The target was the TfoX N-terminal domain-containing protein.

Target sequence: MSPEERFARIVAALKRSPQVTVGASKKGFGSSALCVGGRIFAMISSQSGFVVKLPRERVDALVAAGTGTRFEPARGRVMKEWVVVKPAADEDWLSLAREALKFVGAGTA

Starting minibinder sequence: QKAIENLSAKEVQIIIEDIEDEIFEEEEDVGDSELTVVEDKNGTFIFKNKKGKVVATRPKKDEKFTIKDLIKIVRKALKQ

Modelled complex:
């Protein structure tokens, strides 16, 4: 299953939550992003990486475990609360997306 | 230093939100981003403030468009 297909299933599961919105893309194959309170908490990157916003300590733990890498979309700008989950990792992407929803959503309540 | 060319609008949006969080690191993130980016059909990033007013535009392929420039746009939007 491709990362995009895995993400699409996560979108289907989470958009049932009333606070979750799906970011519309104006491009044909446009990427979707999952949002709460107008803020992105999960997406598929242009490199087909699953990217989620989590507390810094949680990001550090995933990186230390070797299951994710820090998100650095622009060289020299490492984003401490964002992690790219490796495609081969055994991590449950839906569970991570739910953690991200809780984390970002708490700031919007 | 590094240009942000060829990133998707969603990737640029995440960088915007990270910059906002860094500016307000002592405060909780409490709502919509102060700056939102979209890409038009001509390959132009359009940056809008919370009220939907366009505060900046930059070509996506602008190799001179850097993180420093993006920070300036974010700070400009915060004054709106």
């Amino acid at each position: 299953m491709s990362p995009e297909e895995r993400f699409a299933r996560i979108v289907a599961a989470l958009k049932r939550s009333p606070q979750v919105t799906v970011g519309a893309s104006k491009k044909g194959f446009g990427s979707s992003a999952l949002c709460v309170g107008g803020r992105i908490f999960a997406m598929i990157s242009s490199q087909s990486g699953f990217v989620v916003k989590l507390p810094r300590e949680r990001v550090d733990a995933l990186v230390a475990a070797g299951t994710g890498t820090r998100f650095e979309p622009a060289r020299g700008r490492v984003m401490k609360e964002w992690v790219v989950v490796k495609p081969a990792a055994d991590e449950d992407w839906l569970s991570l997306a739910r953690e991200a929803l809780k984390f970002v959503g708490a700031g919007t309540a | 230093q590094k240009a942000i060319e060829n990133l998707s609008a969603k990737e640029v949006q995440i960088i915007i939100e990270d910059i906002e969080d860094e500016i307000f690191e002592e405060e909780e993130d409490v709502g919509d981003s102060e700056l939102t980016v979209v890409e038009d059909k001509n390959g132009t990033f359009i940056f809008k403030n919370k009220k939907g007013k366009v505060v900046a535009t930059r070509p996506k392929k602008d190799e001179k468009f850097t993180i420093k420039d993006l920070i300036k746009i974010v700070r400009k939007a915060l004054k709106q």

All structures and outcomes here were computed rather than measured, and would need confirmation by experiment.

## Candidate 1: I4K

The change I4K, in the binder's N-terminal loop, ranked about the same as the start, which remained the running best. Isoleucine had grazed target A74, whereas lysine rested against target P73. Binder K2 no longer sat near the like charge of target R75, but binder K10 lost contact with target S32, so these effects may have cancelled.

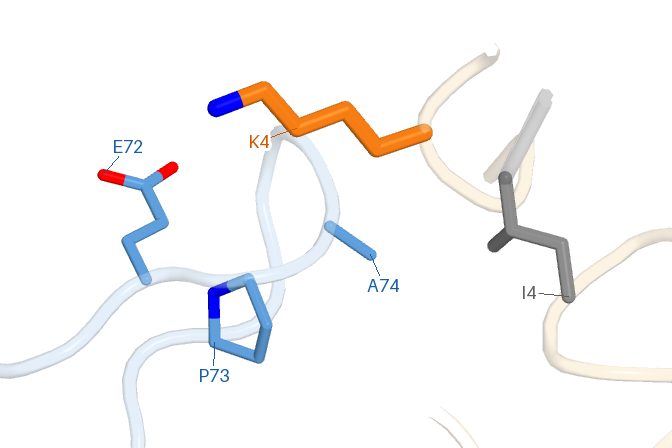
I4K is shown with the old side chain in gray, the new one in orange, and target E72, P73 and A74 in blue. Dashes in these pictures mark polar contacts in a single prediction; a bond that most other predictions lack is treated as absent in the text.

## Candidate 2: I15F

I15F, in the binder's first helix, left the ranking essentially unchanged and was not kept. The larger aromatic side chain retained isoleucine's contact with target P73 and also reached target A74, R77 and M79. Covering more surface here brought no predicted advantage.

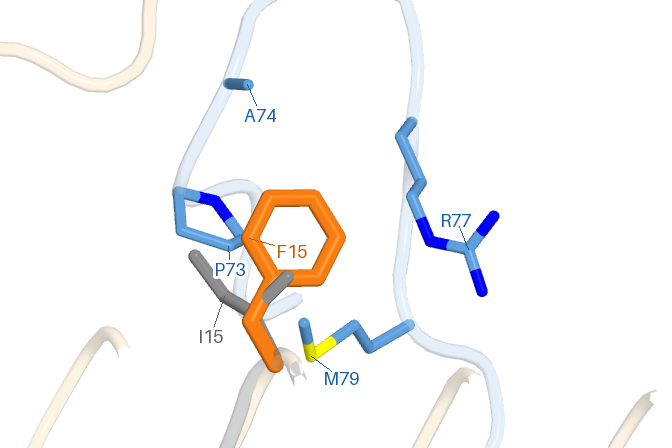
I15F is shown beside target P73, A74, R77 and M79.

## Candidate 3: I14K

With I14K in the first helix, the candidate ranked far worse and was dropped. Isoleucine had occupied a hydrophobic patch formed by target I40, M43, F71, M79 and W82. The lysine variant could not be placed reliably on the target, probably because burying a charge among nonpolar side chains is costly.

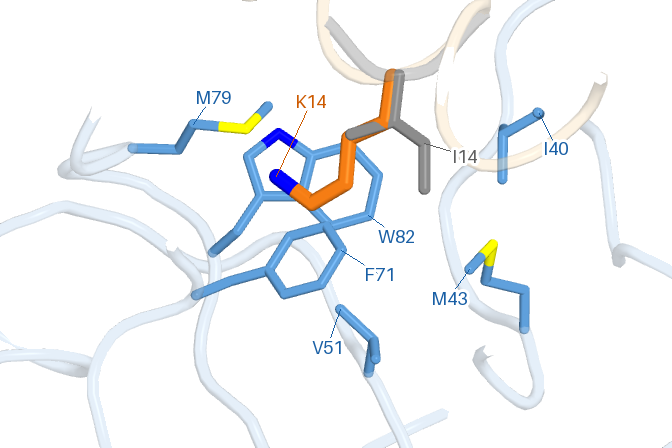
I14K is overlaid on the earlier pose, among target I40, M43, F71, M79 and W82.

## Candidate 4: I19Q

I19Q, further along that helix, ranked far worse and was discarded. Isoleucine had made only marginal contact with target R77, yet glutamine yielded no dependable model of the complex. The contacts did not explain this, although the nonpolar side chain may have supported the binder's own fold.

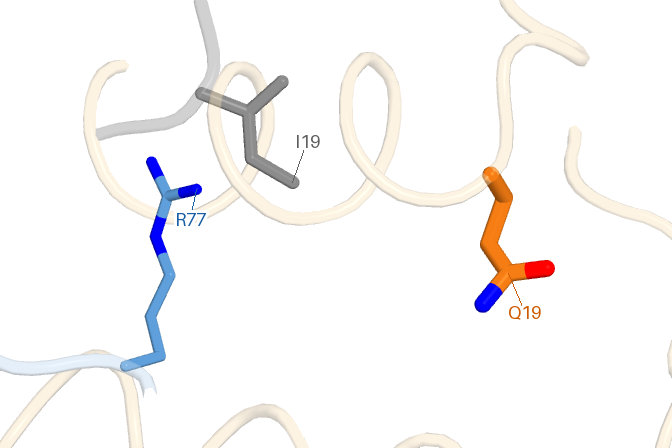
I19Q is overlaid on the earlier pose near target R77.

## Candidate 5: I19V

I19V ranked level with the running best and was not carried forward. Valine, like isoleucine, only brushed target R77. Tolerance of a smaller hydrophobic residue, but not of glutamine, suggested that nonpolar character mattered more here than exact size.

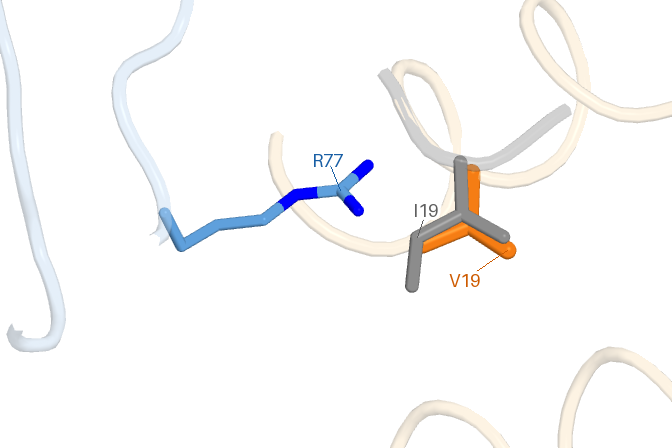
I19V is shown next to target R77.

## Candidate 6: I14E

The I14E candidate ranked far worse and was set aside. Glutamate put a carboxylate where isoleucine had met the target's hydrophobic patch, and no reliable binding arrangement emerged. Since lysine had behaved alike, the likely problem was burial of a charge of either sign.

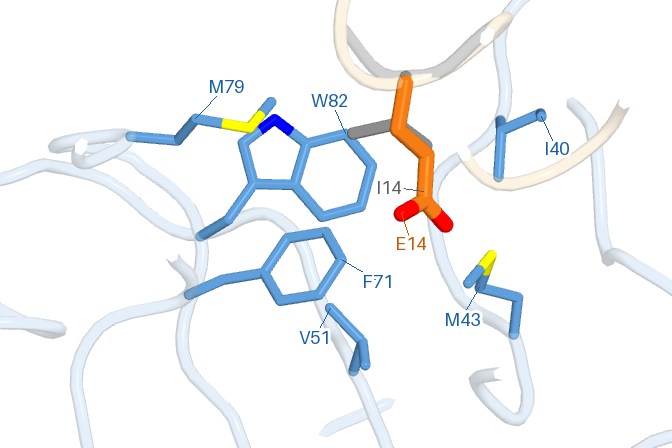
I14E is superimposed on the earlier pose with target I40, M43, F71, M79 and W82.

## Candidate 7: A3L, I16L and D18E

Together, A3L, I16L and D18E ranked about the same as the running best, and the set was not adopted. In the binder's loop, L3 lightly touched target A74, where alanine had made no lasting contact. Helix position 16 did not engage the target with either side chain. Binder D18 had formed a salt bridge with target R77; the longer E18 paired with target K53 instead and hydrogen-bonded to target W82, but approached the negative charge of target E81. Gains and costs may have balanced.

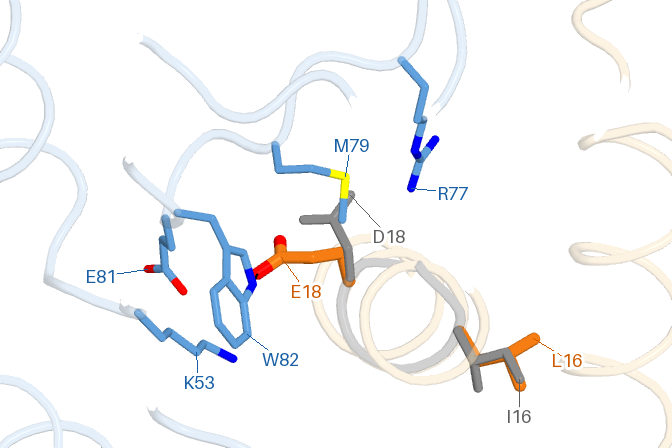
D18E and I16L are shown with target K53, R77, M79, E81 and W82.

## Candidate 8: A3L

On its own, A3L ranked better and became the running best. Leucine added a glancing contact with target A74. Binder K2 moved away from target R75, and the backbone of binder G31 gained a hydrogen bond to target R39. The benefit may have come partly from these indirect adjustments. The other changes in candidate 7 had apparently offset it.

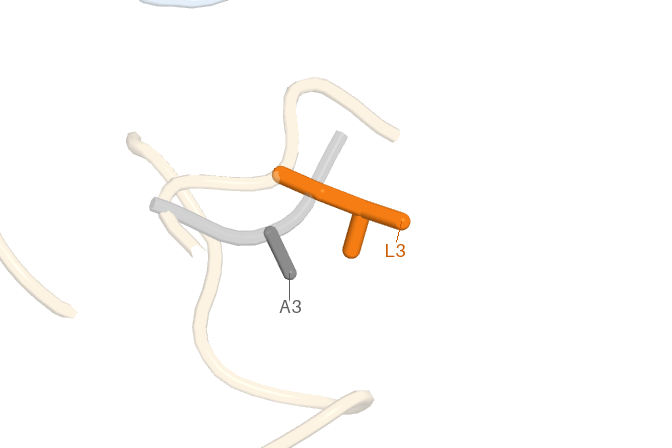
A3L is shown with no target residue close enough to be drawn.

## Candidate 9: E11N, I14W and D18F

Combining E11N, I14W and D18F in the first helix gave a candidate that ranked far worse and was not kept. Binder E11 had lain against target M43, I14 had filled the hydrophobic patch, and D18 had paired with target R77. The variant had no trustworthy placement. Crowding by the aromatic rings and loss of the salt bridge were plausible causes, but no single change could be blamed.

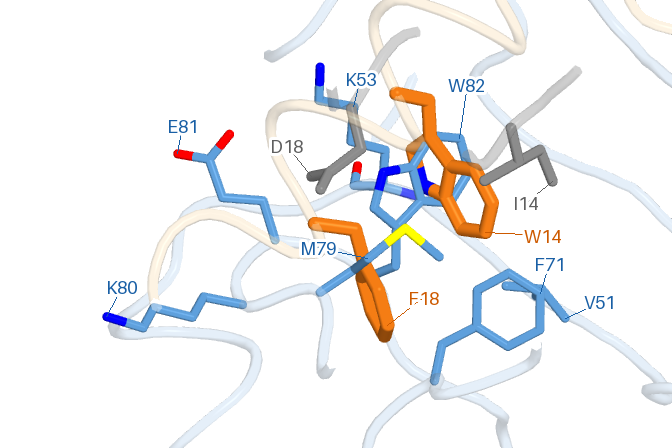
I14W and D18F are overlaid on the earlier pose near target K53, F71, M79, E81 and W82.

## Candidate 10: I4K

I4K, now made alongside binder L3, ranked better and was carried forward. Isoleucine had lacked a stable target contact in this background. Lysine lay against target P73, formed a main-chain hydrogen bond with it, and hydrogen-bonded to the backbone of target E72. The binder also shifted, bringing its L3 against target P73 and its N6 backbone into a hydrogen bond with target S46. The same change had been neutral in candidate 1, so its value appeared to depend on the neighboring leucine.

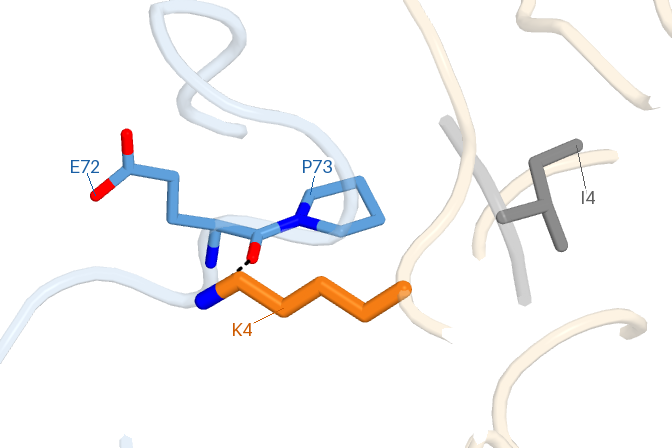
I4K is shown with target E72 and P73, with the old binder laid onto the new pose.

## Candidate 11: I14E

Applied to the updated running best, I14E again ranked far worse and was rejected. Isoleucine had still contacted the same nonpolar target residues, and glutamate again left the complex without a reliable model. The added loop contacts evidently could not compensate for a charge at this site.

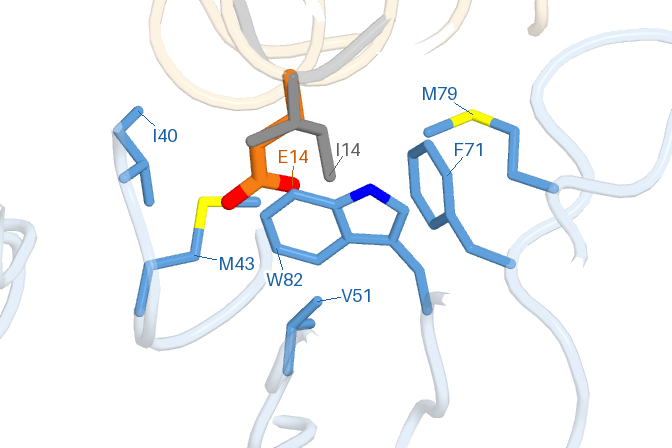
I14E is laid onto the earlier pose beside target I40, M43, F71, M79 and W82.

## Candidate 12: L3I, K10D and I14A

The candidate carrying L3I, K10D and I14A ranked better, and all three changes entered the running best. Binder K10 had hydrogen-bonded to the backbone of target A24. D10 instead bonded to target S31 and the backbone of target S32 and A33, as suits a short carboxylate facing a loop's hydroxyl and amide groups. Binder A14 kept only target W82 from isoleucine's broad set of contacts, while binder I3 skimmed target P73 and A74. The aspartate network was a plausible source of the gain, but no change was isolated.

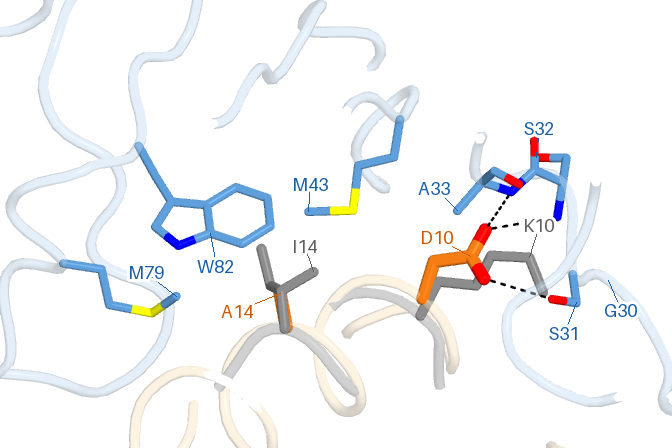
K10D and I14A are shown with target S31, S32, A33, M43, M79 and W82.

## Candidate 13: F24R

F24R, late in the first helix, ranked better and gave the next running best. Phenylalanine had made no persistent target contact, and arginine sat near target R39, a like charge. That contact did not explain the improvement. Replacing a possibly exposed hydrophobic ring with a positive residue in an acidic stretch of the binder may have helped.

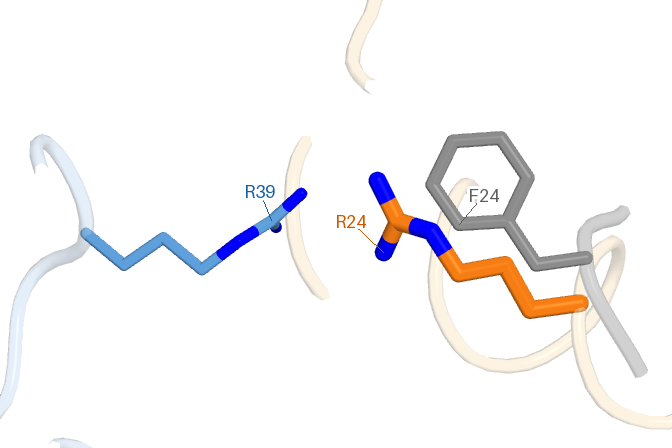
F24R is shown near target R39.

## Candidate 14: E22R

The charge reversal E22R, also in the first helix, made no appreciable difference to the ranking and was not retained. Glutamate had formed a salt bridge with target R77. Arginine lay against that residue despite their like charges and hydrogen-bonded to the backbone of target V78, which may have made up for the lost pairing.

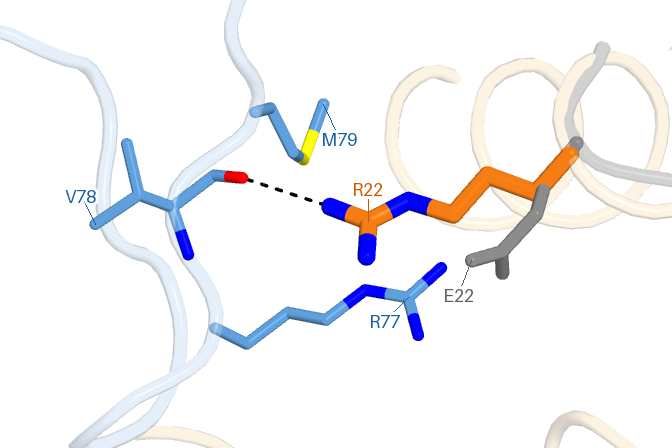
E22R is shown with target R77, V78 and M79.

## Candidate 15: I3L, K4P and D32E

The loop changes I3L, K4P and D32E ranked worse as a group, leaving the running best in place. Binder position 3 stayed in marginal contact. Proline, which has neither a backbone NH nor a polar side chain, lost the hydrogen bonds that binder K4 had made to target E72 and P73. Binder E32 did not preserve aspartate's salt bridge with target R39, and binder Q1 lost contact with target G76 and R77. Any of these losses could have contributed.

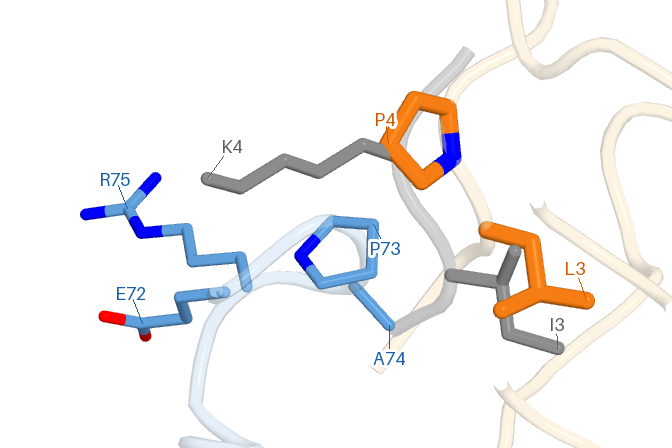
K4P and I3L are shown beside target E72, P73, A74 and R75.

## Candidate 16: D10E, A14E and I67P

With D10E, A14E and I67P, the design ranked far worse and was dropped. Binder E10 touched target I40 but lost aspartate's hydrogen bonds to the target's S31–A33 loop. Binder E14 placed a charge against target I40 and W82. In the binder's second helix, I67 had rested on target A74 and R77, whereas proline scarcely reached A74 and may have distorted the helix. Earlier results made E14 a likely contributor, though its share was unknown.

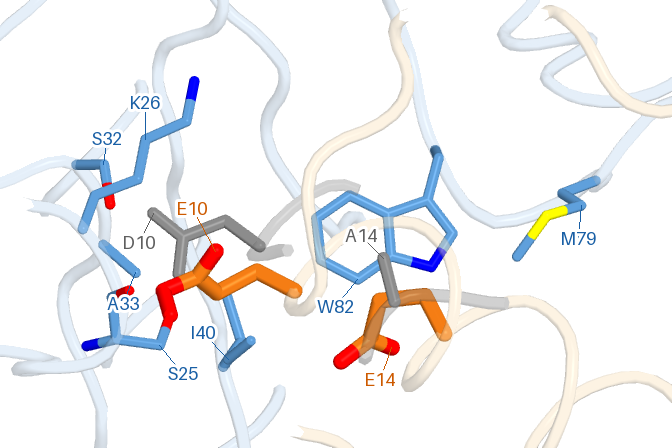
D10E and A14E are shown with target S32, A33, I40, M79 and W82.

## Candidate 17: A14L

A14L ranked worse, so alanine was retained. Leucine kept alanine's contacts with target M43 and W82 and added target F71 and M79, but binder Q1 lost its hold on target G76 and R77. Isoleucine had been accommodated in earlier designs, so bulk here was not inherently excluded. In this background, it may have seated the helix in a way that cost contacts elsewhere.

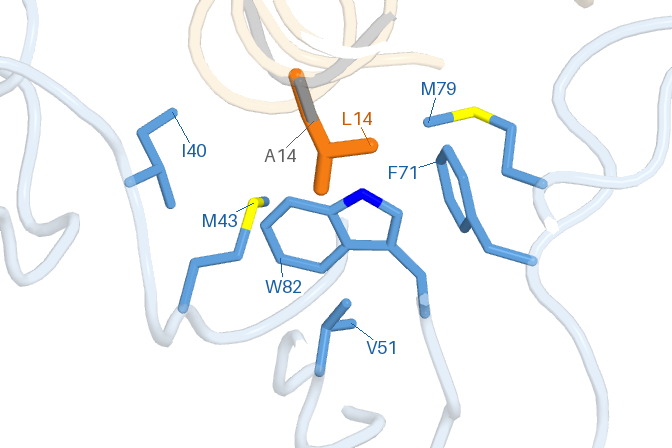
A14L is shown among target I40, M43, F71, M79 and W82.

## The final design and the target's preferences

Candidate 13 was the overall best and ranked far better than the start, from which it differed by A3I, I4K, K10D, I14A and F24R. Its interface was predicted with confidence.

Final sequence: QKIKENLSADEVQAIIEDIEDEIREEEEDVGDSELTVVEDKNGTFIFKNKKGKVVATRPKKDEKFTIKDLIKIVRKALKQ

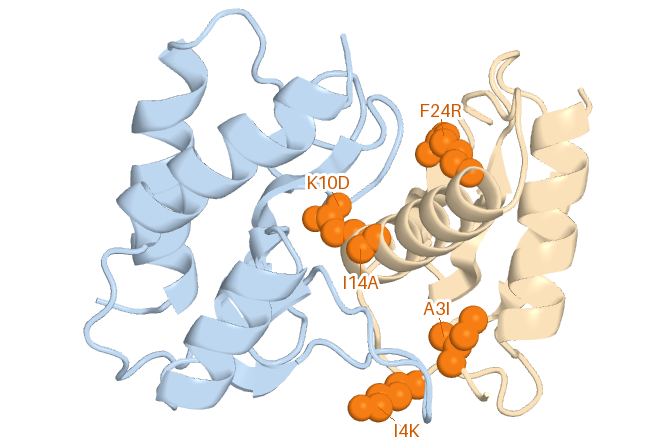
The final complex is shown with the target in pale blue, the binder in pale orange, and side chains that differ from the start as orange spheres.

The predictions favored a helix laid across the target's hydrophobic patch, with a nonpolar residue at binder position 14 facing target M43 and W82. Alanine outranked leucine there in the final background. Polar binder residues flanked this center: D10 hydrogen-bonded to the target's S31–A33 loop, E11 to target S46, and E17 to the backbone of target I40. Acidic side chains met the target's basic ones, with binder D18 and E22 pairing with target R77, binder D21 with target K53, and binder D32 with target R39, although the E22 pairing was replaceable.

Along the target's E72–R77 loop, the predictions favored lysine at binder position 4 beside leucine or isoleucine at position 3, with binder Q1, L7, I15 and I67 supplying further contact. They also preferred a nonpolar residue at binder position 19 and arginine over phenylalanine at 24, for reasons the contacts did not reveal.

The clearest things to avoid were a charge at binder position 14 and glutamine at 19. Large aromatics at 14 and 18, prolines at 4 and 67, and longer acids at 10 and 32 were disfavored only as parts of combinations. Added contact alone did not reliably improve predicted binding.